Researcher: The target is a DUF1653 domain-containing protein: MDDARIKAQKDAQGWASVMAGNVYRHFKGGLYVVQGVAVHSETAELLVIYTSKDDPRKMWARPLEMFVSSVDKKKYPRAKQKKRFEKVKAVRNE
The starting binder is a nanobody: QVQLQESGGGLVQAGGSLRLSCAASGNIDSLFAMGWYRQAPGKEREFVAAIDIYGSTGYADSVKGRFTISRDNAKNTVYLQMNSLKPEDTAVYYCASMLGSYWGQGTQVTVSS

Computed backbone of the complex, before any changes:
Amino acid sequence: MDDARIKAQKDAQGWASVMAGNVYRHFKGGLYVVQGVAVHSETAELLVIYTSKDDPRKMWARPLEMFVSSVDKKKYPRAKQKKRFEKVKAVRNE
Amino acid sequence: QVQLQESGGGLVQAGGSLRLSCAASGNIDSLFAMGWYRQAPGKEREFVAAIDIYGSTGYADSVKGRFTISRDNAKNTVYLQMNSLKPEDTAVYYCASMLGSYWGQGTQVTVSS
């Protein structure tokens, strides 16, 4: 139990070091800024914490595996993006 | 479905440099990020560096400024350039997907004082 949560905290630090501060486009069109990666205190699941770029008060959490996953093309056959969230090139939130 | 193989480890004096390589076989385009972890004897494995499919990089505080991660998509390979090595960097270095689905067998890095 404690080892799993300690490992999860180290993994979250690693993912946050790659993702935090970057702007991502959701496949439905919205822009979001990743604020960090958290550990769910009961399950040890990693959660991406992000805000709407147009309103930083709108804070969201999504399981890391879902954040980095591909668009279900069967459900969304007209989606242009391959990934549910794609990094917006050459843009950081400042 | 993906196999990872590290190379480039060895014995080096403090202040020296090494370049680790992680060659991937199989389809890594579906992976979001690849990275390096290390484990010293009697210690837990720790994050070292990662690079995602967009080229964004991240580093543990202990290696910032000394280590550089990069990738060559044409060669399906991720590199870790390690400069200004210290005895504290001695460990087995593992290449892994950041979701933990795939791990290499490790390559030993030993830094003598």
How does it sit?

Modeller: Every structure and binding outcome here is a computational estimate, not a measurement. Numbering runs sequentially along each chain, without an antibody scheme. The binder's Phe32 and Ala33 in CDR1, and Met98 and Leu99 in CDR3, gather around target Trp15, on a helix. CDR2 reaches target Val18 and the strand residues Asn22 and Lys87.

Researcher: Take p.Phe32Trp, p.Asp52Gly and p.Gly58Thr together. Phe32 rests on target Trp15 and Val68; in CDR2, Asp52 meets target Val18, and Gly58 grazes target Ser17 and Val18. What is the expected effect?

Modeller: Binding is expected to diminish greatly. The mutant has no reliable placement on the target, and the loss cannot be assigned to any one change.

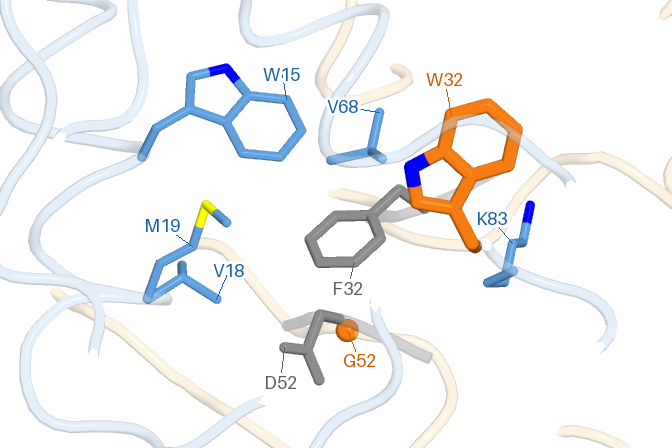
Changes p.Phe32Trp and p.Asp52Gly are overlaid on the earlier pose, with old side chains gray, new ones orange, and target residues including Trp15, Val18 and Val68 blue. Dashes in these pictures mark polar contacts in a single prediction; the text follows the consensus of the predictions, so the two can differ.

Researcher: Ser56 in CDR2 hydrogen-bonds to target Asn22 and Lys87. Is binding lower or higher after p.Ser56Asn?

Modeller: Much lower, by prediction, with no dependable bound arrangement. The longer amide may fit poorly in this particular setting, but no contacts are available to show why.

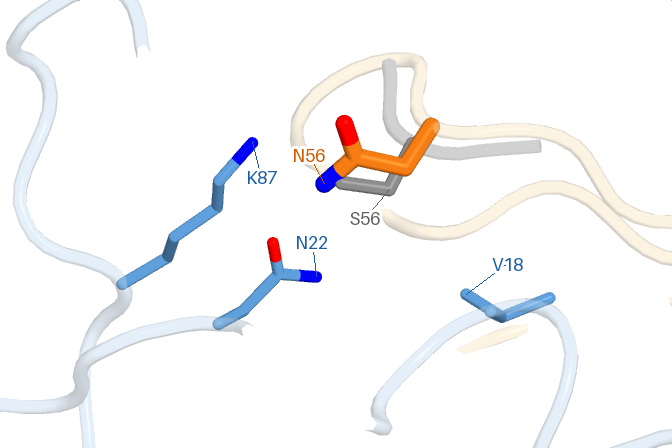
Change p.Ser56Asn appears beside target Val18, Asn22 and Lys87.

Researcher: Now combine p.Ser56Asn with p.Ala33Leu and p.Gly58Asn. Ala33 touches target Trp15, while Ser56 and Gly58 sit as before. Any binding penalty?

Modeller: None; it's a predicted bonus, and this becomes the running best. Leu33 spans target Trp15 and Val18, Asn56 hydrogen-bonds to target Lys87 and the Val18 backbone, and Asn58 hydrogen-bonds to target Ser17. The binder shifts, its Asp29 gaining hydrogen bonds to target Ser70 and its Phe47 leaving target Gly14. The new setting may accommodate Asn56, but the credit belongs to the combination.

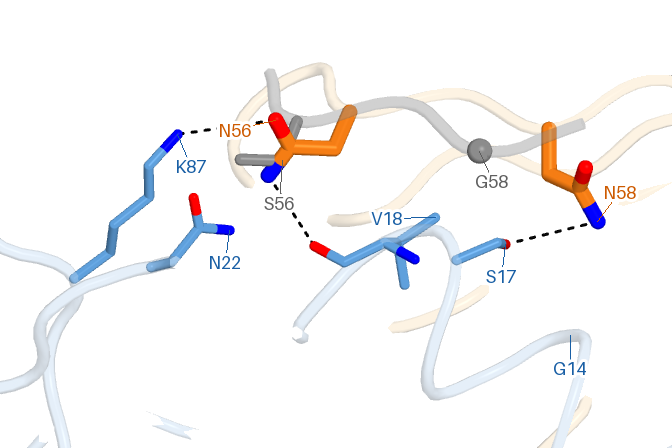
Changes p.Ser56Asn and p.Gly58Asn appear with target Ser17, Val18, Asn22 and Lys87.

Researcher: Leu99 in CDR3 now lies against target Trp15, Leu64 and Glu65. Weaker or stronger with p.Leu99Gln?

Modeller: Far weaker in the prediction, with no credible complex. A polar amide probably suits this largely hydrophobic patch poorly.

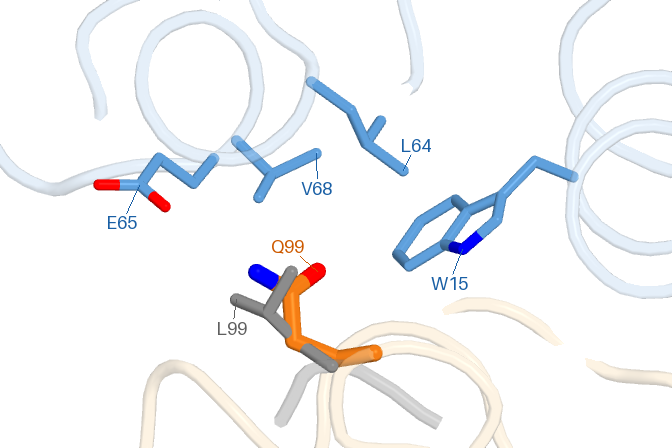
Change p.Leu99Gln is shown with target Trp15, Leu64 and Glu65.

Researcher: Consider p.Phe32Trp alone, where phenylalanine contacts target Trp15 and Val68. This mutant and the running best bind about equally: true or false?

Modeller: False; the mutant is predicted to bind better and is carried forward. Trp32 keeps both contacts and adds target Met19, although binder Asn56 loses its hydrogen bond to the target backbone. The larger ring probably covers this hydrophobic surface more fully. Its earlier setback may reflect the accompanying changes or the different background.

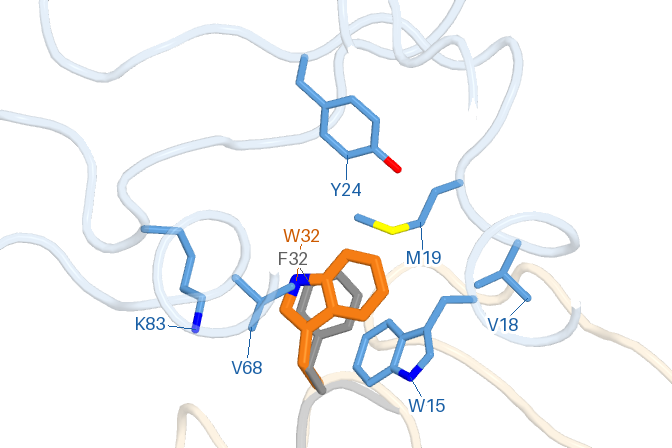
Change p.Phe32Trp is drawn among target Trp15, Met19 and Val68.

Researcher: In CDR2, Ile53 brushes target Lys83, Tyr54 lies on target Glu86 and Lys87 and hydrogen-bonds to the latter's backbone, and Asn56 touches target Val18. Which way do p.Ile53Phe, p.Tyr54Phe and p.Asn56Trp together shift affinity?

Modeller: Downward; predicted affinity drops sharply. Phe53 meets target Lys83, Phe54 meets target Lys83, Glu86 and Lys87, and Trp56 meets target Lys87 and Lys89. Binder Asp52 trades target Val18 for a salt bridge to Lys87, while the hydrogen bonds from binder positions 54 and 58 disappear. Extra aromatic packing apparently cannot repay these losses.

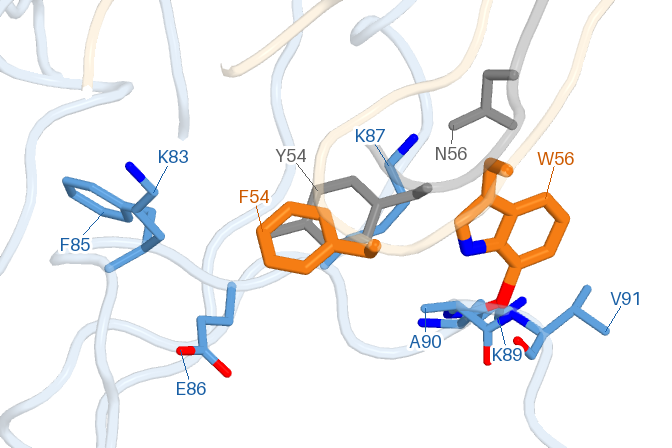
Changes p.Tyr54Phe and p.Asn56Trp appear with target Lys83, Glu86, Lys87 and Lys89.

Researcher: Back at Leu99, against target Trp15, Leu64 and Glu65, what is the expected effect of p.Leu99Phe?

Modeller: Binding is expected to fall steeply, and no trustworthy pose emerges. Phenylalanine is hydrophobic too, so leucine's size and branched shape probably matter.

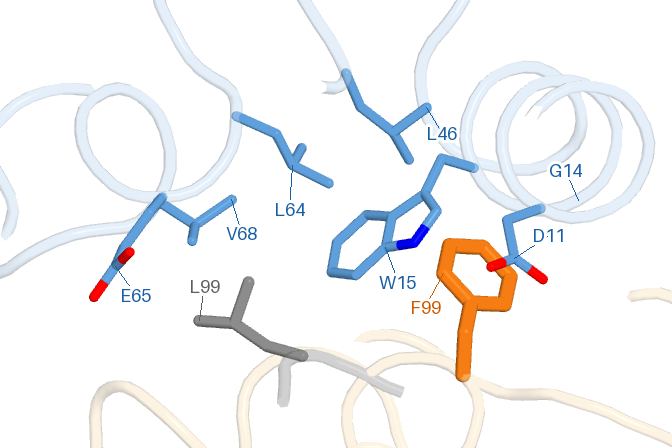
Change p.Leu99Phe is overlaid on the earlier pose near target Trp15, Leu64 and Glu65.

Researcher: At that same patch, is binding lower or higher after p.Leu99Asn?

Modeller: Far lower, as modelled, without a settled placement. Asparagine roughly resembles leucine in shape but is polar, suggesting that the patch also needs a nonpolar partner.

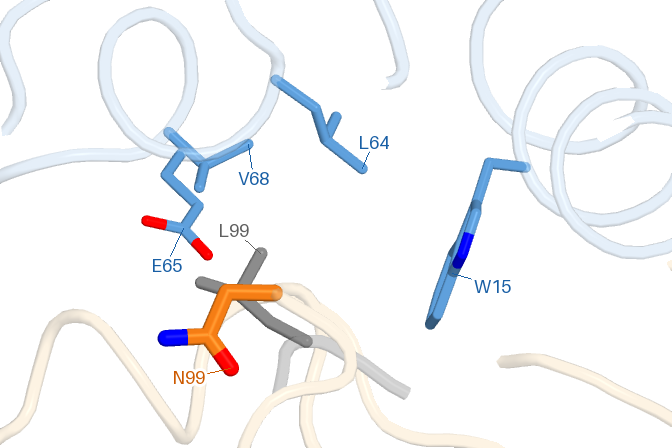
Change p.Leu99Asn is shown beside target Trp15, Leu64 and Glu65.

Researcher: In CDR2, Asp52 rests on target Val18, Thr57 skims it, and Asn58 hydrogen-bonds to target Ser17. Any penalty from p.Asp52Lys, p.Thr57Tyr and p.Asn58Phe together?

Modeller: Yes, a large predicted penalty, leaving the binder's position uncertain. Reversed charge, added bulk or removal of the hydrogen-bonding amide could each contribute.

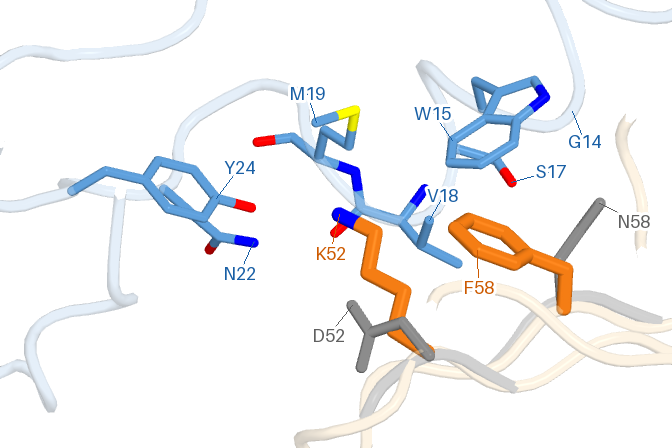
Changes p.Asn58Phe and p.Asp52Lys are overlaid on the earlier pose near target Ser17 and Val18.

Researcher: Ile28 in CDR1 only just reaches target Ser70. The p.Ile28Glu mutant and the running best bind about equally: true or false?

Modeller: False; computed binding improves, making this the running best. Glu28 forms a salt bridge with Lys82 in a target loop. The gain probably comes from replacing an underused hydrophobic group with a complementary charge.

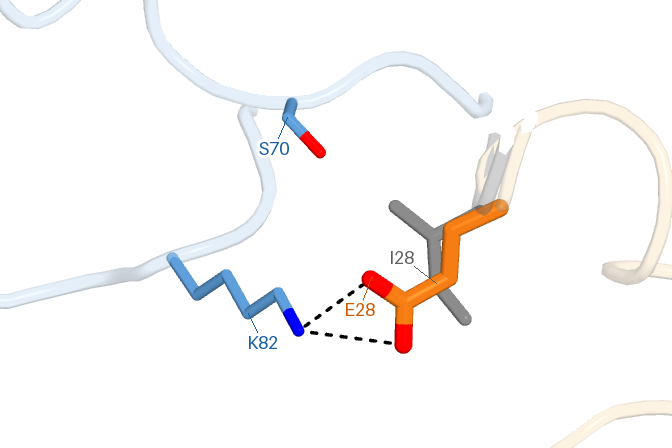
Change p.Ile28Glu appears with target Ser70 and Lys82.

Researcher: Binder Tyr54 lies along target Glu86 and Lys87, with its hydrogen bond to the backbone. Which way does p.Tyr54Leu shift affinity?

Modeller: Downward, by a large predicted margin, with no convincing complex. Leucine lacks both the flat ring and the hydroxyl, and either may be needed against this strand.

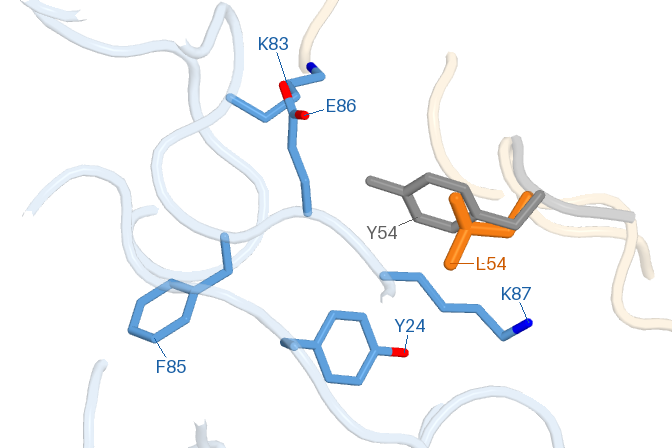
Change p.Tyr54Leu is overlaid on the earlier pose beside target Glu86 and Lys87.

Researcher: Binder Trp32 covers target Trp15, Met19 and Val68. What should p.Trp32Arg do to binding?

Modeller: It is expected to diminish it severely. No reliable pose remains, plausibly because burying a charge among these nonpolar side chains is costly.

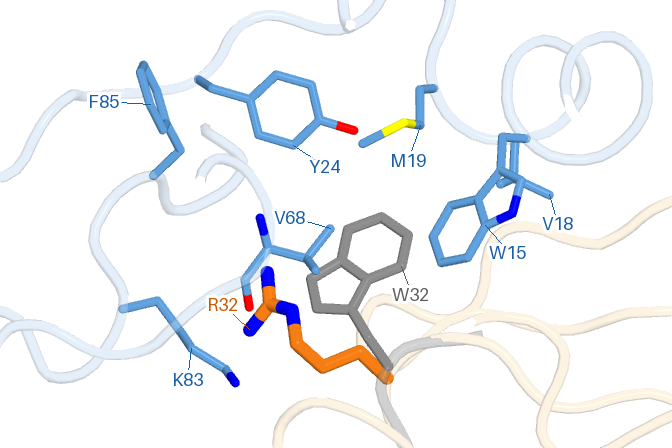
Change p.Trp32Arg is overlaid on the earlier pose among target Trp15, Met19 and Val68.

Researcher: Against those same residues, is binding lower or higher after p.Trp32Met?

Modeller: Much lower in the prediction, and the placement is unresolved. Methionine is nonpolar, but its slim, flexible chain probably cannot replace a broad aromatic face.

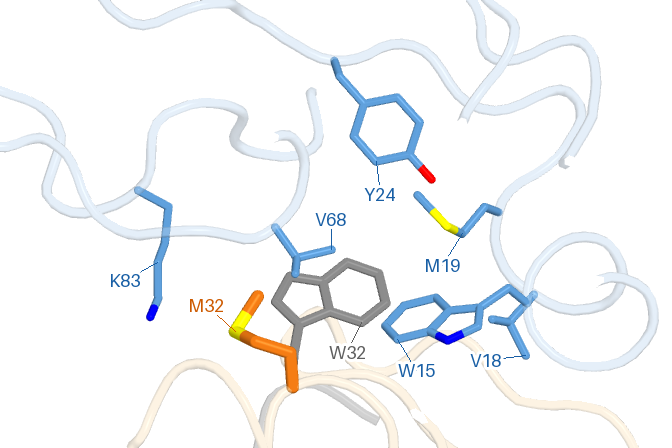
Change p.Trp32Met is drawn with target Trp15, Met19 and Val68.

Researcher: Ser101 in CDR3 hydrogen-bonds to target Lys7. Any penalty from p.Ser101Asp?

Modeller: Essentially none is predicted, and no bonus either, so serine stays. Asp101 makes a salt bridge with target Lys7 but also approaches target Asp11. Attraction and repulsion may cancel.

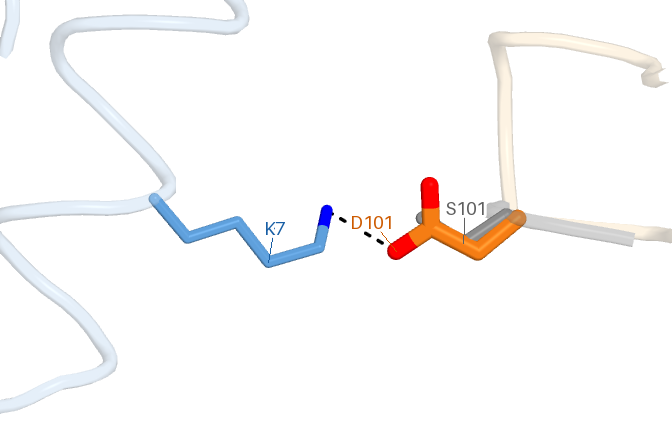
Change p.Ser101Asp is shown beside target Lys7.

Researcher: Binder Asp52 and Asn56 touch target Val18, and Leu99 meets target Trp15, Leu64 and Glu65. Weaker or stronger with p.Asp52Val, p.Asn56Ile and p.Leu99Lys?

Modeller: Far weaker, as computed, with no well-defined complex. Losing Leu99 is a plausible cause given the other mutants there, though the CDR2 changes may contribute.

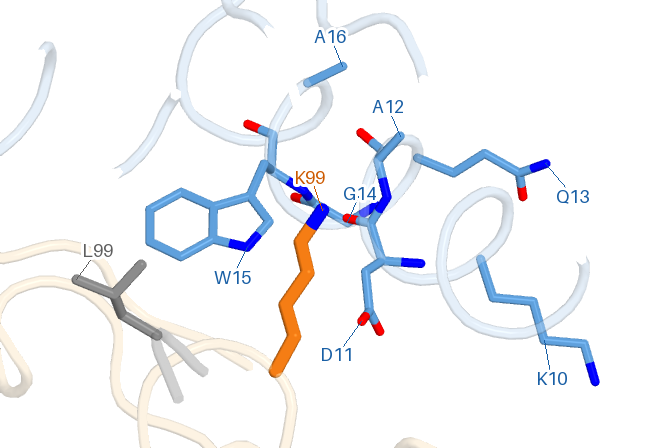
Change p.Leu99Lys is overlaid on the earlier pose near target Asp11, Gly14 and Trp15.

Researcher: Binder Glu28 pairs with target Lys82, Tyr54 holds target Glu86 and Lys87, and Thr57 grazes target Val18. With p.Glu28Ile, p.Tyr54Ile and p.Thr57Val, binding about equals the running best: true or false?

Modeller: False; the mutant is predicted to bind far worse and cannot be placed reliably. Removing the salt-bridging glutamate and the tyrosine probably both hurt, as the single changes at those positions suggest.

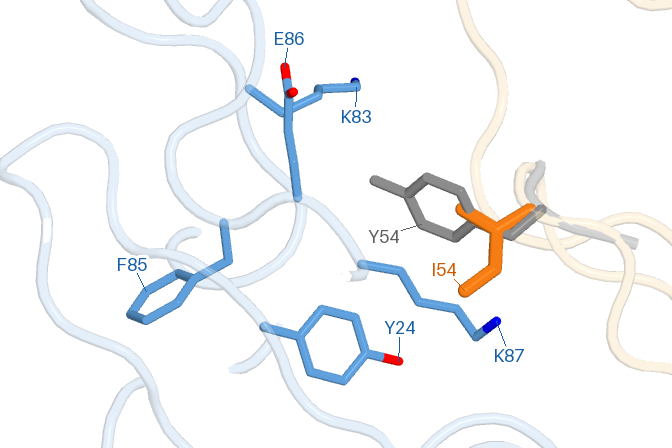
Change p.Tyr54Ile is overlaid on the earlier pose near target Glu86 and Lys87.

Researcher: Binder Asn56 rests on target Val18. Which way does the reversion p.Asn56Ser shift affinity?

Modeller: Neither way; predicted affinity is about unchanged, so asparagine stays. Ser56 still touches target Val18 and hydrogen-bonds to target Lys87. That lysine gains a salt bridge from binder Asp52 but loses its backbone bond to binder Tyr54. These exchanges may balance, and Asn56 appears dispensable here.

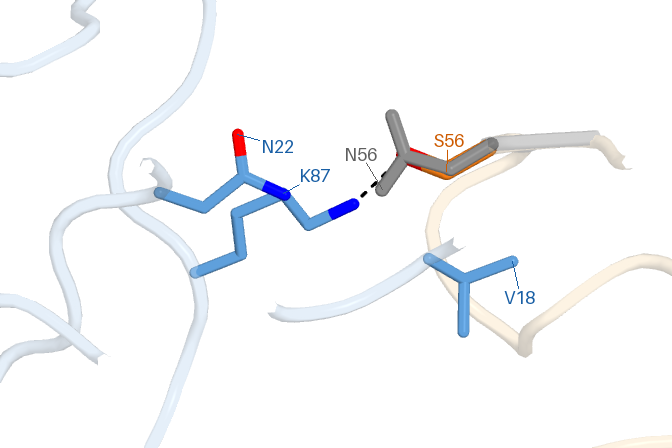
Change p.Asn56Ser appears with target Val18, Asn22 and Lys87.

Researcher: Which design is best overall?

Modeller: The one carrying p.Ile28Glu, p.Phe32Trp, p.Ala33Leu, p.Ser56Asn and p.Gly58Asn: QVQLQESGGGLVQAGGSLRLSCAASGNEDSLWLMGWYRQAPGKEREFVAAIDIYGNTNYADSVKGRFTISRDNAKNTVYLQMNSLKPEDTAVYYCASMLGSYWGQGTQVTVSS
Its predicted binding is far better than the starting design's, and its interface is modelled with confidence.

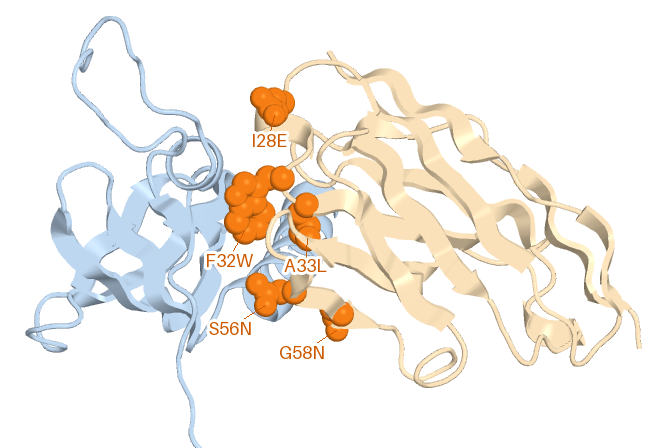
The final complex shows the target in pale blue and the binder in pale orange, with side chains that differ from the start as orange spheres.

Researcher: What does this target want from a binder?

Modeller: The predictions favor a closely fitted hydrophobic core around target Trp15, made by binder Trp32, Leu33, Met98 and Leu99. Position 32 does best with a large aromatic, and position 99 with leucine over every alternative tried.

Around that core, they favor binder Tyr54 against target Glu86 and Lys87, and acidic side chains at 28 and 29 facing target Lys82 and Lys83. Binder Asp52 on target Val18 and Asn58 on target Ser17 belong to the favored arrangement, although, like Asp29, Leu33 and Met98, neither is tested alone. In this setting, position 56 accepts serine or asparagine, and 101 serine or aspartate.

They argue against arginine or methionine at 32, polar or aromatic replacements at 99, aliphatic replacements for Tyr54, and loading CDR2 with several bulky groups at once. A new salt bridge looks most useful where no like charge sits nearby.